# Tuning an antibody Fv against a KTSC domain-containing protein

The starting design is an antibody Fv that sits across strands, loops and a short stretch of helix on a KTSC domain-containing protein from Balneolaceae. All structures and binding effects described here are computed, not measured.

Target sequence: MNTLTQQNCHYLTPNKTIETISVSNGVKAKTLFIYNYQGISFRVFASKQTLAAFWEGEAEEDQHFETEEELDAFLAHYEL

Starting design: VH: DVQLQESGPSLVKPSQTLSLTCSVTGDVSKIKSLSWIRKFPGNRLEYMGYVNKDGKPHYNPSLKSRISITRDTSKNQYYLDLNSVTTEDTATYYCANKILSYWGQGTLVTVSA VL: DIVLTQSPATLSVTPGNSVSLSCRASQSVEKFLHWYQQKSHESPRLLIKAASKRASGIPSRFSGSGSGTDFTLSINSVETEDFGMYFCQQPLRRFTTFGGGTKLEIK

The two are predicted to dock like this:
Amino acid sequence: MNTLTQQNCHYLTPNKTIETISVSNGVKAKTLFIYNYQGISFRVFASKQTLAAFWEGEAEEDQHFETEEELDAFLAHYEL
Amino acid sequence: DVQLQESGPSLVKPSQTLSLTCSVTGDVSKIKSLSWIRKFPGNRLEYMGYVNKDGKPHYNPSLKSRISITRDTSKNQYYLDLNSVTTEDTATYYCANKILSYWGQGTLVTVSA
Amino acid sequence: DIVLTQSPATLSVTPGNSVSLSCRASQSVEKFLHWYQQKSHESPRLLIKAASKRASGIPSRFSGSGSGTDFTLSINSVETEDFGMYFCQQPLRRFTTFGGGTKLEIK
């Protein structure tokens, strides 16, 4: 099970956020970016570059979840 | 250059399962997730769903009880199954990448007794 | 669901004239609104990404504007090859939807 640390949360609106999360197994860590749309759509990006490309319509997200439970499970078991 | 091509029967009877294949050739690395879209008579488009790079499907809620989208990465093929069809499922069916920048040519499927 | 409403349903134009096509979203889609063209007997073609960015190979006479809920596709000096269907599409909400389309036809 990974340790999750929120490094930043940027609010686009009260219900739309971009979160920067550090995922760690104690030896390795990875920074992930999560676009939360109204609590009903969670898109995960493995890099700032992919996030930027997504905003420009050039790339798809790395993962897409429709519930926070799915997102939390994904983060807890993210392969580092 | 990547090419997408739909294939399958052009006529399906009501209550049967409509089954289509999308074959990806050329630069297959350009396709990570694969979507299915259909166009009804009268030119209305409906996004049906997609399967992502890990094989996880995402379906239009209106179709969720009857649709299956799957893939075979060894063959670079993607599949659409739509169960219990009616004449209202008559449409031209397209496969496309997730961001809808590459499209197949489309295949007309008629559902008729 | 986000409903995308396109207007007008049909737009008749003489080649050489300019037109604007409207797409209105029932909820904000921010800038995540794409435009597609579909000519007779062809697959849809991506024209405009993210409200205003032309896709690769799209002529400069096509432009897009808008954000939030109101979006416009403009075609400056329509050419005969431009006639066909135009669709808007949003990929932002939990599930992608398309507008009902605008048919651009010769006057």
């Amino acid at each position: 099970m990974n340790t999750l640390t929120q490094q930043n949360c940027h609010y686009l609106t009260p219900n739309k956020t971009i979160e920067t999360i550090s995922v760690s197994n104690g030896v390795k860590a990875k920074t992930l970016f999560i676009y939360n749309y109204q609590g009903i759509s969670f898109r995960v990006f493995a890099s700032k570059q992919t996030l930027a490309a997504f905003w420009e319509g050039e790339a798809e997200e790395d993962q897409h979840f429709e519930t926070e439970e799915e997102l939390d499970a994904f983060l807890a078991h993210y392969e580092l | 250059d990547v090419q997408l091509q739909e294939s399958g029967p052009s006529l399906v009877k009501p209550s049967q399962t409509l089954s289509l294949t999308c074959s990806v050739t050329g630069d297959v690395s350009k396709i990570k997730s694969l979507s299915w879209i259909r166009k009804f008579p009268g030119n209305r488009l409906e996004y049906m769903g997609y399967v992502n790079k890990d094989g996880k499907p995402h379906y239009n809620p209106s179709l969720k009880s009857r649709i299956s989208i799957t893939r075979d990465t060894s063959k670079n093929q993607y599949y659409l199954d739509l169960n219990s069809v009616t004449t209202e499922d008559t449409a031209t069916y397209y496969c496309a990448n997730k961001i809808l920048s590459y499209w197949g040519q489309g295949t007309l499927v008629t559902v008729s007794a | 669901d986000i409903v995308l409403t396109q207007s007008p349903a049909t737009l008749s134009v003489t080649p050489g004239n300019s037109v604007s096509l409207s797409c209105r979203a029932s909820q904000s889609v921010e800038k995540f609104l794409h435009w597609y063209q579909q000519k007779s007997h062809e697959s849809p073609r991506l024209l405009i990404k993210a409200a205003s960015k032309r896709a690769s190979g799209i002529p400069s006479r096509f432009s897009g504007s808008g954000s939030g809920t109101d979006f416009t596709l403009s075609i400056n000096s329509v050419e005969t090859e431009d006639f066909g269907m135009y669709f808007c599409q949003q990929p932002l909400r939990r599930f992608t939807t398309f507008g009902g389309g605008t048919k651009l036809e010769i006057k």

Numbering runs sequentially along each chain, not by an antibody scheme. Binder residues are marked VH or VL; the rest belong to the target.

VH faces an acidic stretch, where VH S33 hydrogen-bonds to E60, VH K98 forms a salt bridge with E61, and VH I99 lies against E58 and E60. VL covers an aromatic patch, with VL F32 on F54 and W55, and VL L92 on Y35 and Y37. Around that patch, VL E30 pairs with K16, while VL K31, VL K49 and VL K53 meet the acidic pair E56 and E58.

## 1. VH D54E, VL S28P and VL L92F

Together, VH D54E, VL S28P and VL L92F are predicted to be tolerated, with no clear gain. The longer VH E54 loses the hydrogen bond to Q63, and VL P28 only grazes Y37. VL F92 keeps Y37 and the backbone hydrogen bond to R43 but leaves Y35. Polar contacts gained and lost elsewhere may cancel out. The starting design stays.

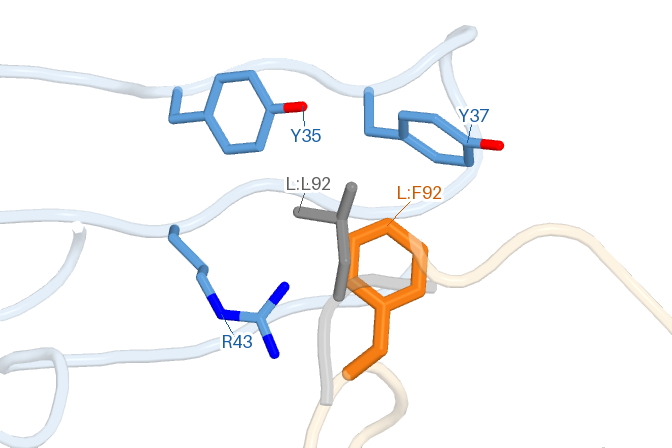
VL L92F beside target Y35, Y37 and R43, with the old side chain gray, the new one orange and target residues blue. Throughout, dashed lines are the polar contacts of just the one model drawn; the text goes by what most predictions agree on, which may be fewer bonds.

## 2. VH S33T, VH N52S and VL L92V

Computed binding goes down with VH S33T, VH N52S and VL L92V. The variant cannot be placed reliably, so its contacts are unknown. Branching at VH 33 might disturb the bonds to E60, or the shorter VL V92 might fall short of Y35 and Y37. None of the changes is kept.

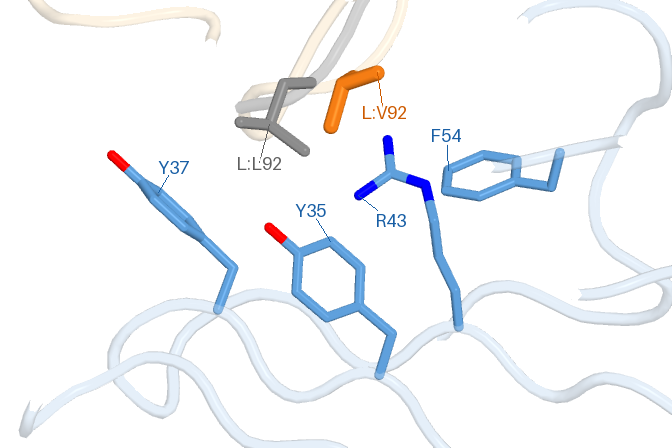
VL L92V with target Y35, Y37, R43 and F54.

## 3. VL L92W

VL L92W leaves computed binding about level. The large indole keeps leucine's contacts and also reaches K16, but VH Y50 loses its hydrogen bond to H64 and VL K31 its salt bridge to E56. There appears to be room for bulk here without a net reward, and leucine stays.

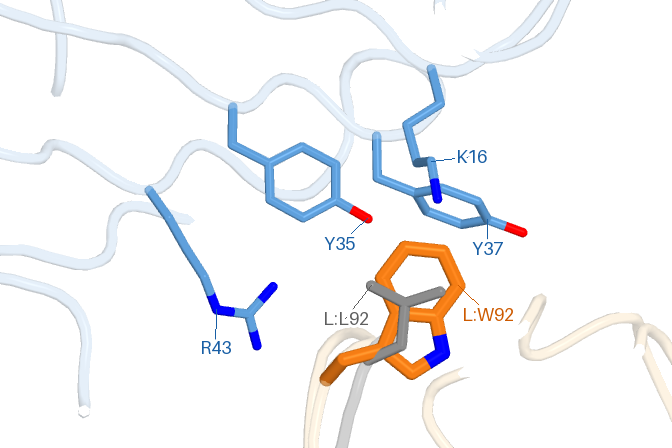
VL L92W with target K16, Y35, Y37 and R43.

## 4. VL F32Y

VL F32Y is predicted to be tolerated but no better. Phenylalanine touches both F54 and W55, whereas tyrosine keeps only W55. New packing between VL E30 and K16 may make up the difference. The change is not carried forward.

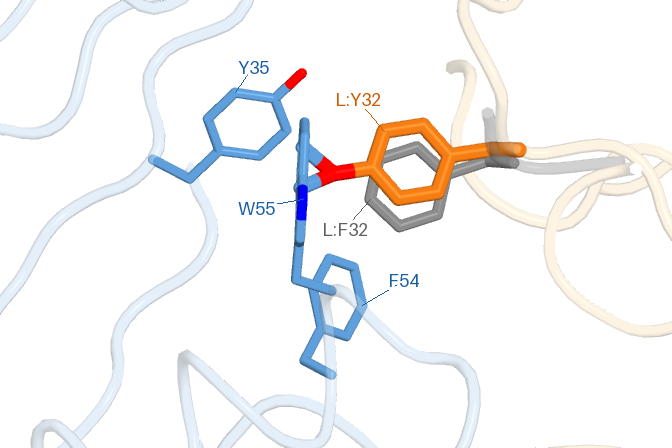
VL F32Y with target Y35, F54 and W55.

## 5. VH K53R, VL E30T and VL F32Y

The variant with VH K53R, VL E30T and VL F32Y is predicted to bind worse and is dropped. Its placement is uncertain. Since VL F32Y is tolerated alone, suspicion falls on the other changes or the combination. Threonine cannot replace the VL E30 salt bridge to K16, and VH R53 might upset a hydrogen bond to the D62 backbone.

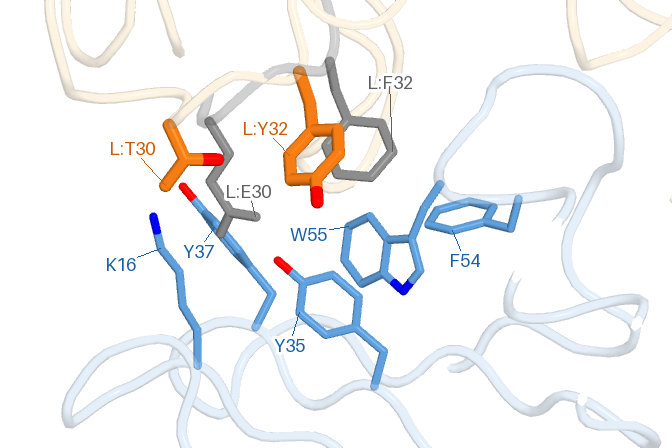
VL E30T and VL F32Y with target K16, Y35, Y37, F54 and W55.

## 6. VL E30D

With VL E30D, computed binding goes up. Aspartate, one carbon shorter, keeps this CDR-L1 salt bridge to K16 and trades the hydrogen bond to Y35 for packing against K16 and Y37. The Fv shifts, bringing VL F32 onto Y35 while breaking the VH K56 salt bridge to E70. The shorter acid may let the loop settle more snugly. This becomes the best design so far.

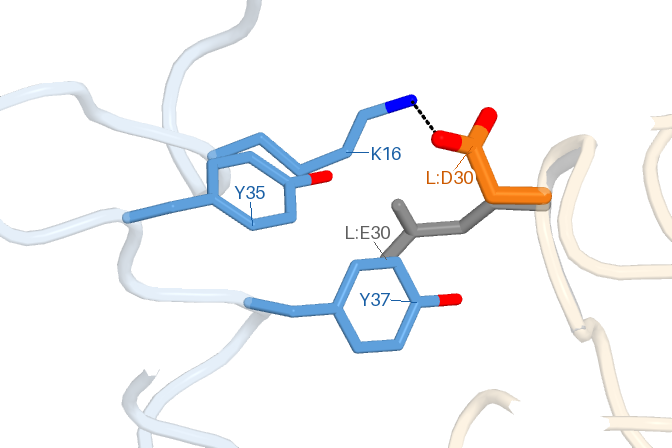
VL E30D with target K16, Y35 and Y37, the old binder overlaid on the new pose.

## 7. VL V29I, VL F32L and VL L92P

Combining VL V29I, VL F32L and VL L92P is predicted to be damaging. No dependable complex emerges, so explanations are tentative. Beforehand, the VL L92 backbone hydrogen-bonds to S41 and R43, an arrangement that proline, rigid and lacking an amide hydrogen, could disrupt. VL L32 also removes the ring lying against Y35 and F54. All three changes are discarded.

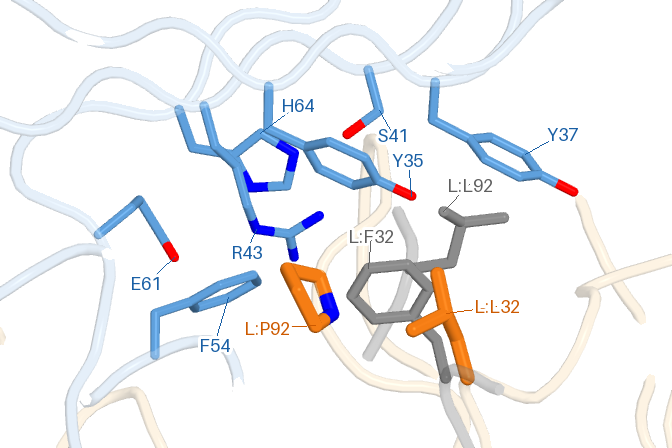
VL L92P and VL F32L overlaid on the earlier design's pose, near target Y35, Y37, S41, R43 and F54.

## 8. VH K98Q and VL R93K

Computed binding falls with VH K98Q and VL R93K. Neutral VH Q98 reduces the E61 salt bridge to a hydrogen bond, and VL K93 rests on Y37 instead of pairing with E66. The Fv shifts and picks up other hydrogen bonds, which apparently do not compensate for the lost charge pairs. The step 6 design stands.

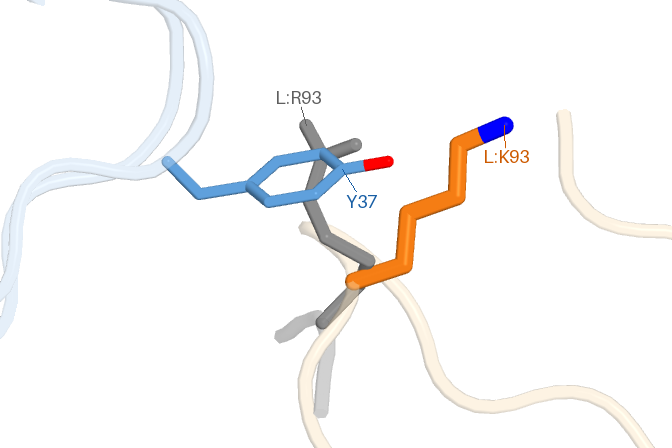
VL R93K with target Y37, the old binder overlaid on the new pose.

## 9. VL F32W and VL R94K

VL F32W with VL R94K is predicted to be advantageous. Tryptophan keeps Y35 and F54, extends to W55 and adds a hydrogen bond to Y35, which a phenylalanine ring cannot make. VL K94 still lies against H64 and E66 but loses arginine's bond to the H64 backbone and its salt bridge to E70. Fuller coverage of the aromatic patch is a plausible explanation, though neither change is tested alone. Both enter the best design so far.

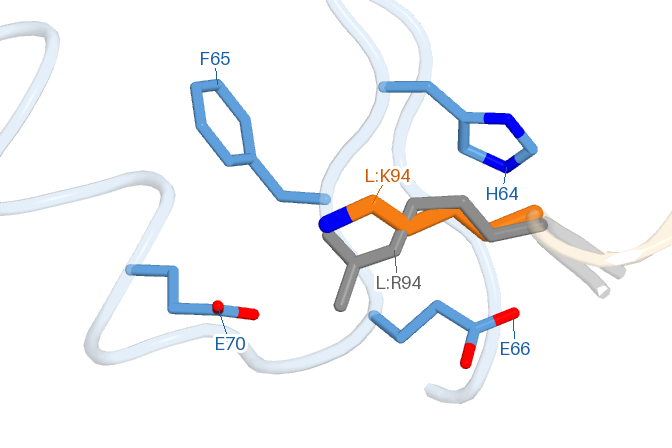
VL R94K with target H64, F65, E66 and E70.

## 10. VL R93M

The VL R93M variant is predicted to bind worse. Methionine preserves the packing against I40 and touches E66, but cannot form arginine's salt bridge with it. This single change suggests that charge matters at this CDR-L3 position, beyond filling space. Since lysine misses E66 in step 8, arginine's reach may matter too. Arginine stays.

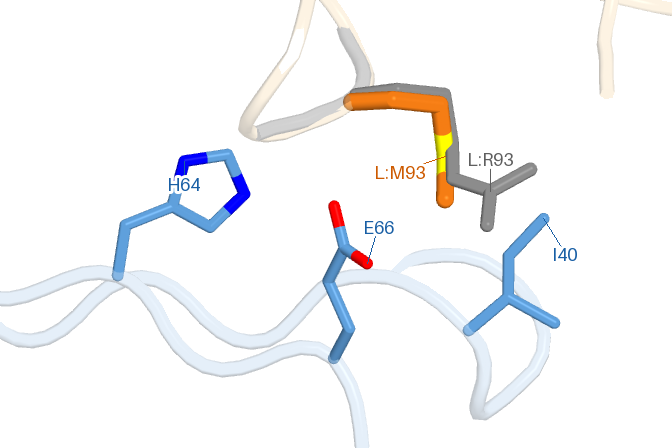
VL R93M with target I40, H64 and E66.

## 11. VH I99A and VL W32F

Computed binding goes down sharply with VH I99A and VL W32F. Isoleucine spans E58, A59 and E60, whereas alanine reaches only E60. Phenylalanine gives up W55 and the hydrogen bond to Y35. Both chains lose packing, which probably outweighs new polar contacts around E60 and D62. Neither change is kept.

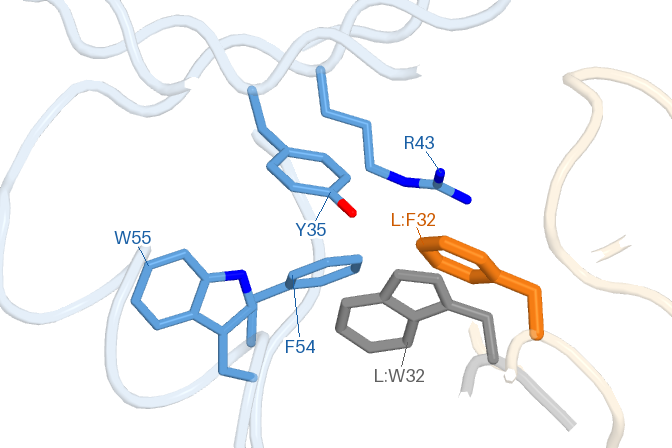
VL W32F with target Y35, R43, F54 and W55.

## 12. VH S33R, VH I99M and VL K94R

VH S33R, VH I99M and VL K94R together are predicted to be severely damaging. The contacts do not explain this: VH R33 forms salt bridges with E60 and E61, VH M99 retains isoleucine's packing, and VL R94 regains E70. One possible cost is the loss of the VH S33 hydrogen bonds to E60. The step 9 design stands.

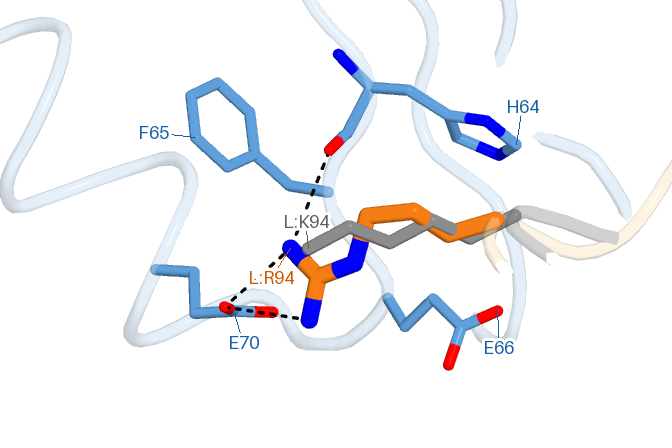
VL K94R with target H64, F65, E66 and E70.

## 13. VH S33R and VL D30N

With VH S33R and VL D30N, the Fv is predicted to bind far worse. VL N30 still touches K16 and Y37 but lacks the charge for a salt bridge. VH R33 again pairs with E60 and E61. Its presence in two large drops hints that this site prefers a small residue, although it is never tested alone. Both changes are dropped.

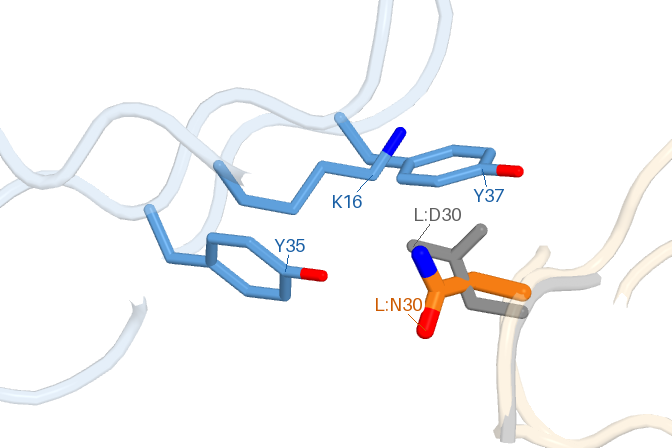
VL D30N with target K16, Y35 and Y37.

## 14. VH K32D

VH K32D sends computed binding steeply down. This CDR-H1 lysine only brushes E60, but aspartate puts a negative charge close to that carboxylate. Repulsion is the likely cause, so a residue with little direct contact can still matter. Lysine stays.

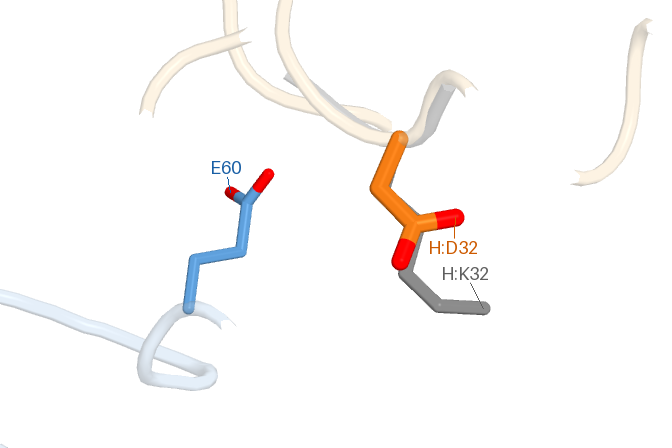
VH K32D with target E60.

## 15. VH N52K, VH I99L and VL P91S

Computed binding rises with VH N52K, VH I99L and VL P91S. Where asparagine hardly reaches Q63, VH K52 hydrogen-bonds to the D62 backbone and brings positive charge to an acidic region. VH L99 keeps A59 and E60 but leaves E58. VL S91 preserves the backbone bond to R43 and may relax the loop, while VL D30 gains a hydrogen bond to Y35. No single change can be credited, and all three are kept.

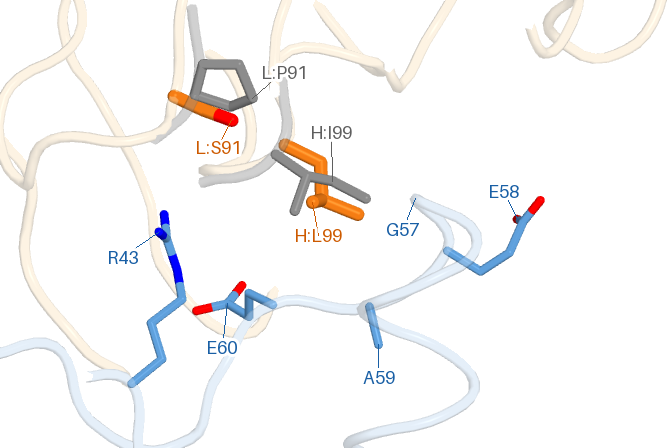
VH I99L and VL P91S with target R43, G57, E58, A59 and E60.

## The resulting design

The best design overall comes from step 15 and is predicted to bind far better than the start, with a confidently modelled interface. It carries VH N52K, VH I99L, VL E30D, VL F32W, VL P91S and VL R94K.

Final design: VH: DVQLQESGPSLVKPSQTLSLTCSVTGDVSKIKSLSWIRKFPGNRLEYMGYVKKDGKPHYNPSLKSRISITRDTSKNQYYLDLNSVTTEDTATYYCANKLLSYWGQGTLVTVSA VL: DIVLTQSPATLSVTPGNSVSLSCRASQSVDKWLHWYQQKSHESPRLLIKAASKRASGIPSRFSGSGSGTDFTLSINSVETEDFGMYFCQQSLRKFTTFGGGTKLEIK

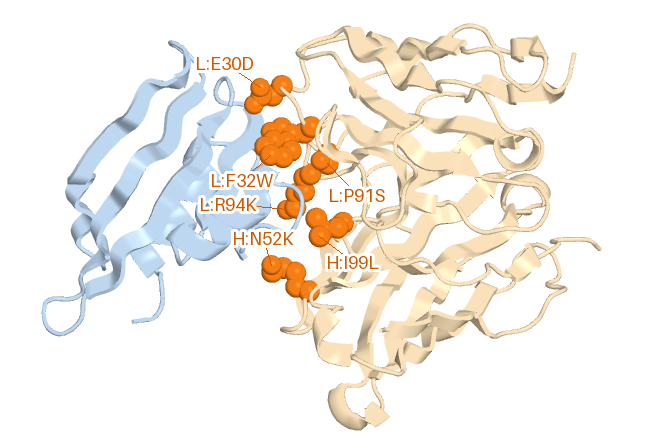
The final complex, with the target pale blue, the binder pale orange and side chains that differ from the start as orange spheres.

## What this target wants

At the aromatic patch, the predictions favor a short acid at VL 30 to pair with K16 and a broad ring at VL 32 to cover Y35, F54 and W55. VL 92 accepts leucine or an aromatic residue against Y37, with its backbone bonded to R43.

Along the acidic surface, they favor positive partners: VH K98 for E61, VL R93 for E66, and VH K52 near D62. VL K49 and VL K53, never varied, hold E58. The E60 loop appears best served by a small hydrogen-bonding residue at VH 33 and leucine or isoleucine at VH 99.

The predictions argue against an acid at VH 32 and against removing the charge at VL 93. Less certainly, because the changes come in combinations, they disfavor neutralizing VL 30 or VH 98, shrinking VL 32 or VH 99, proline or valine at VL 92, and arginine at VH 33, even though it adds salt bridges.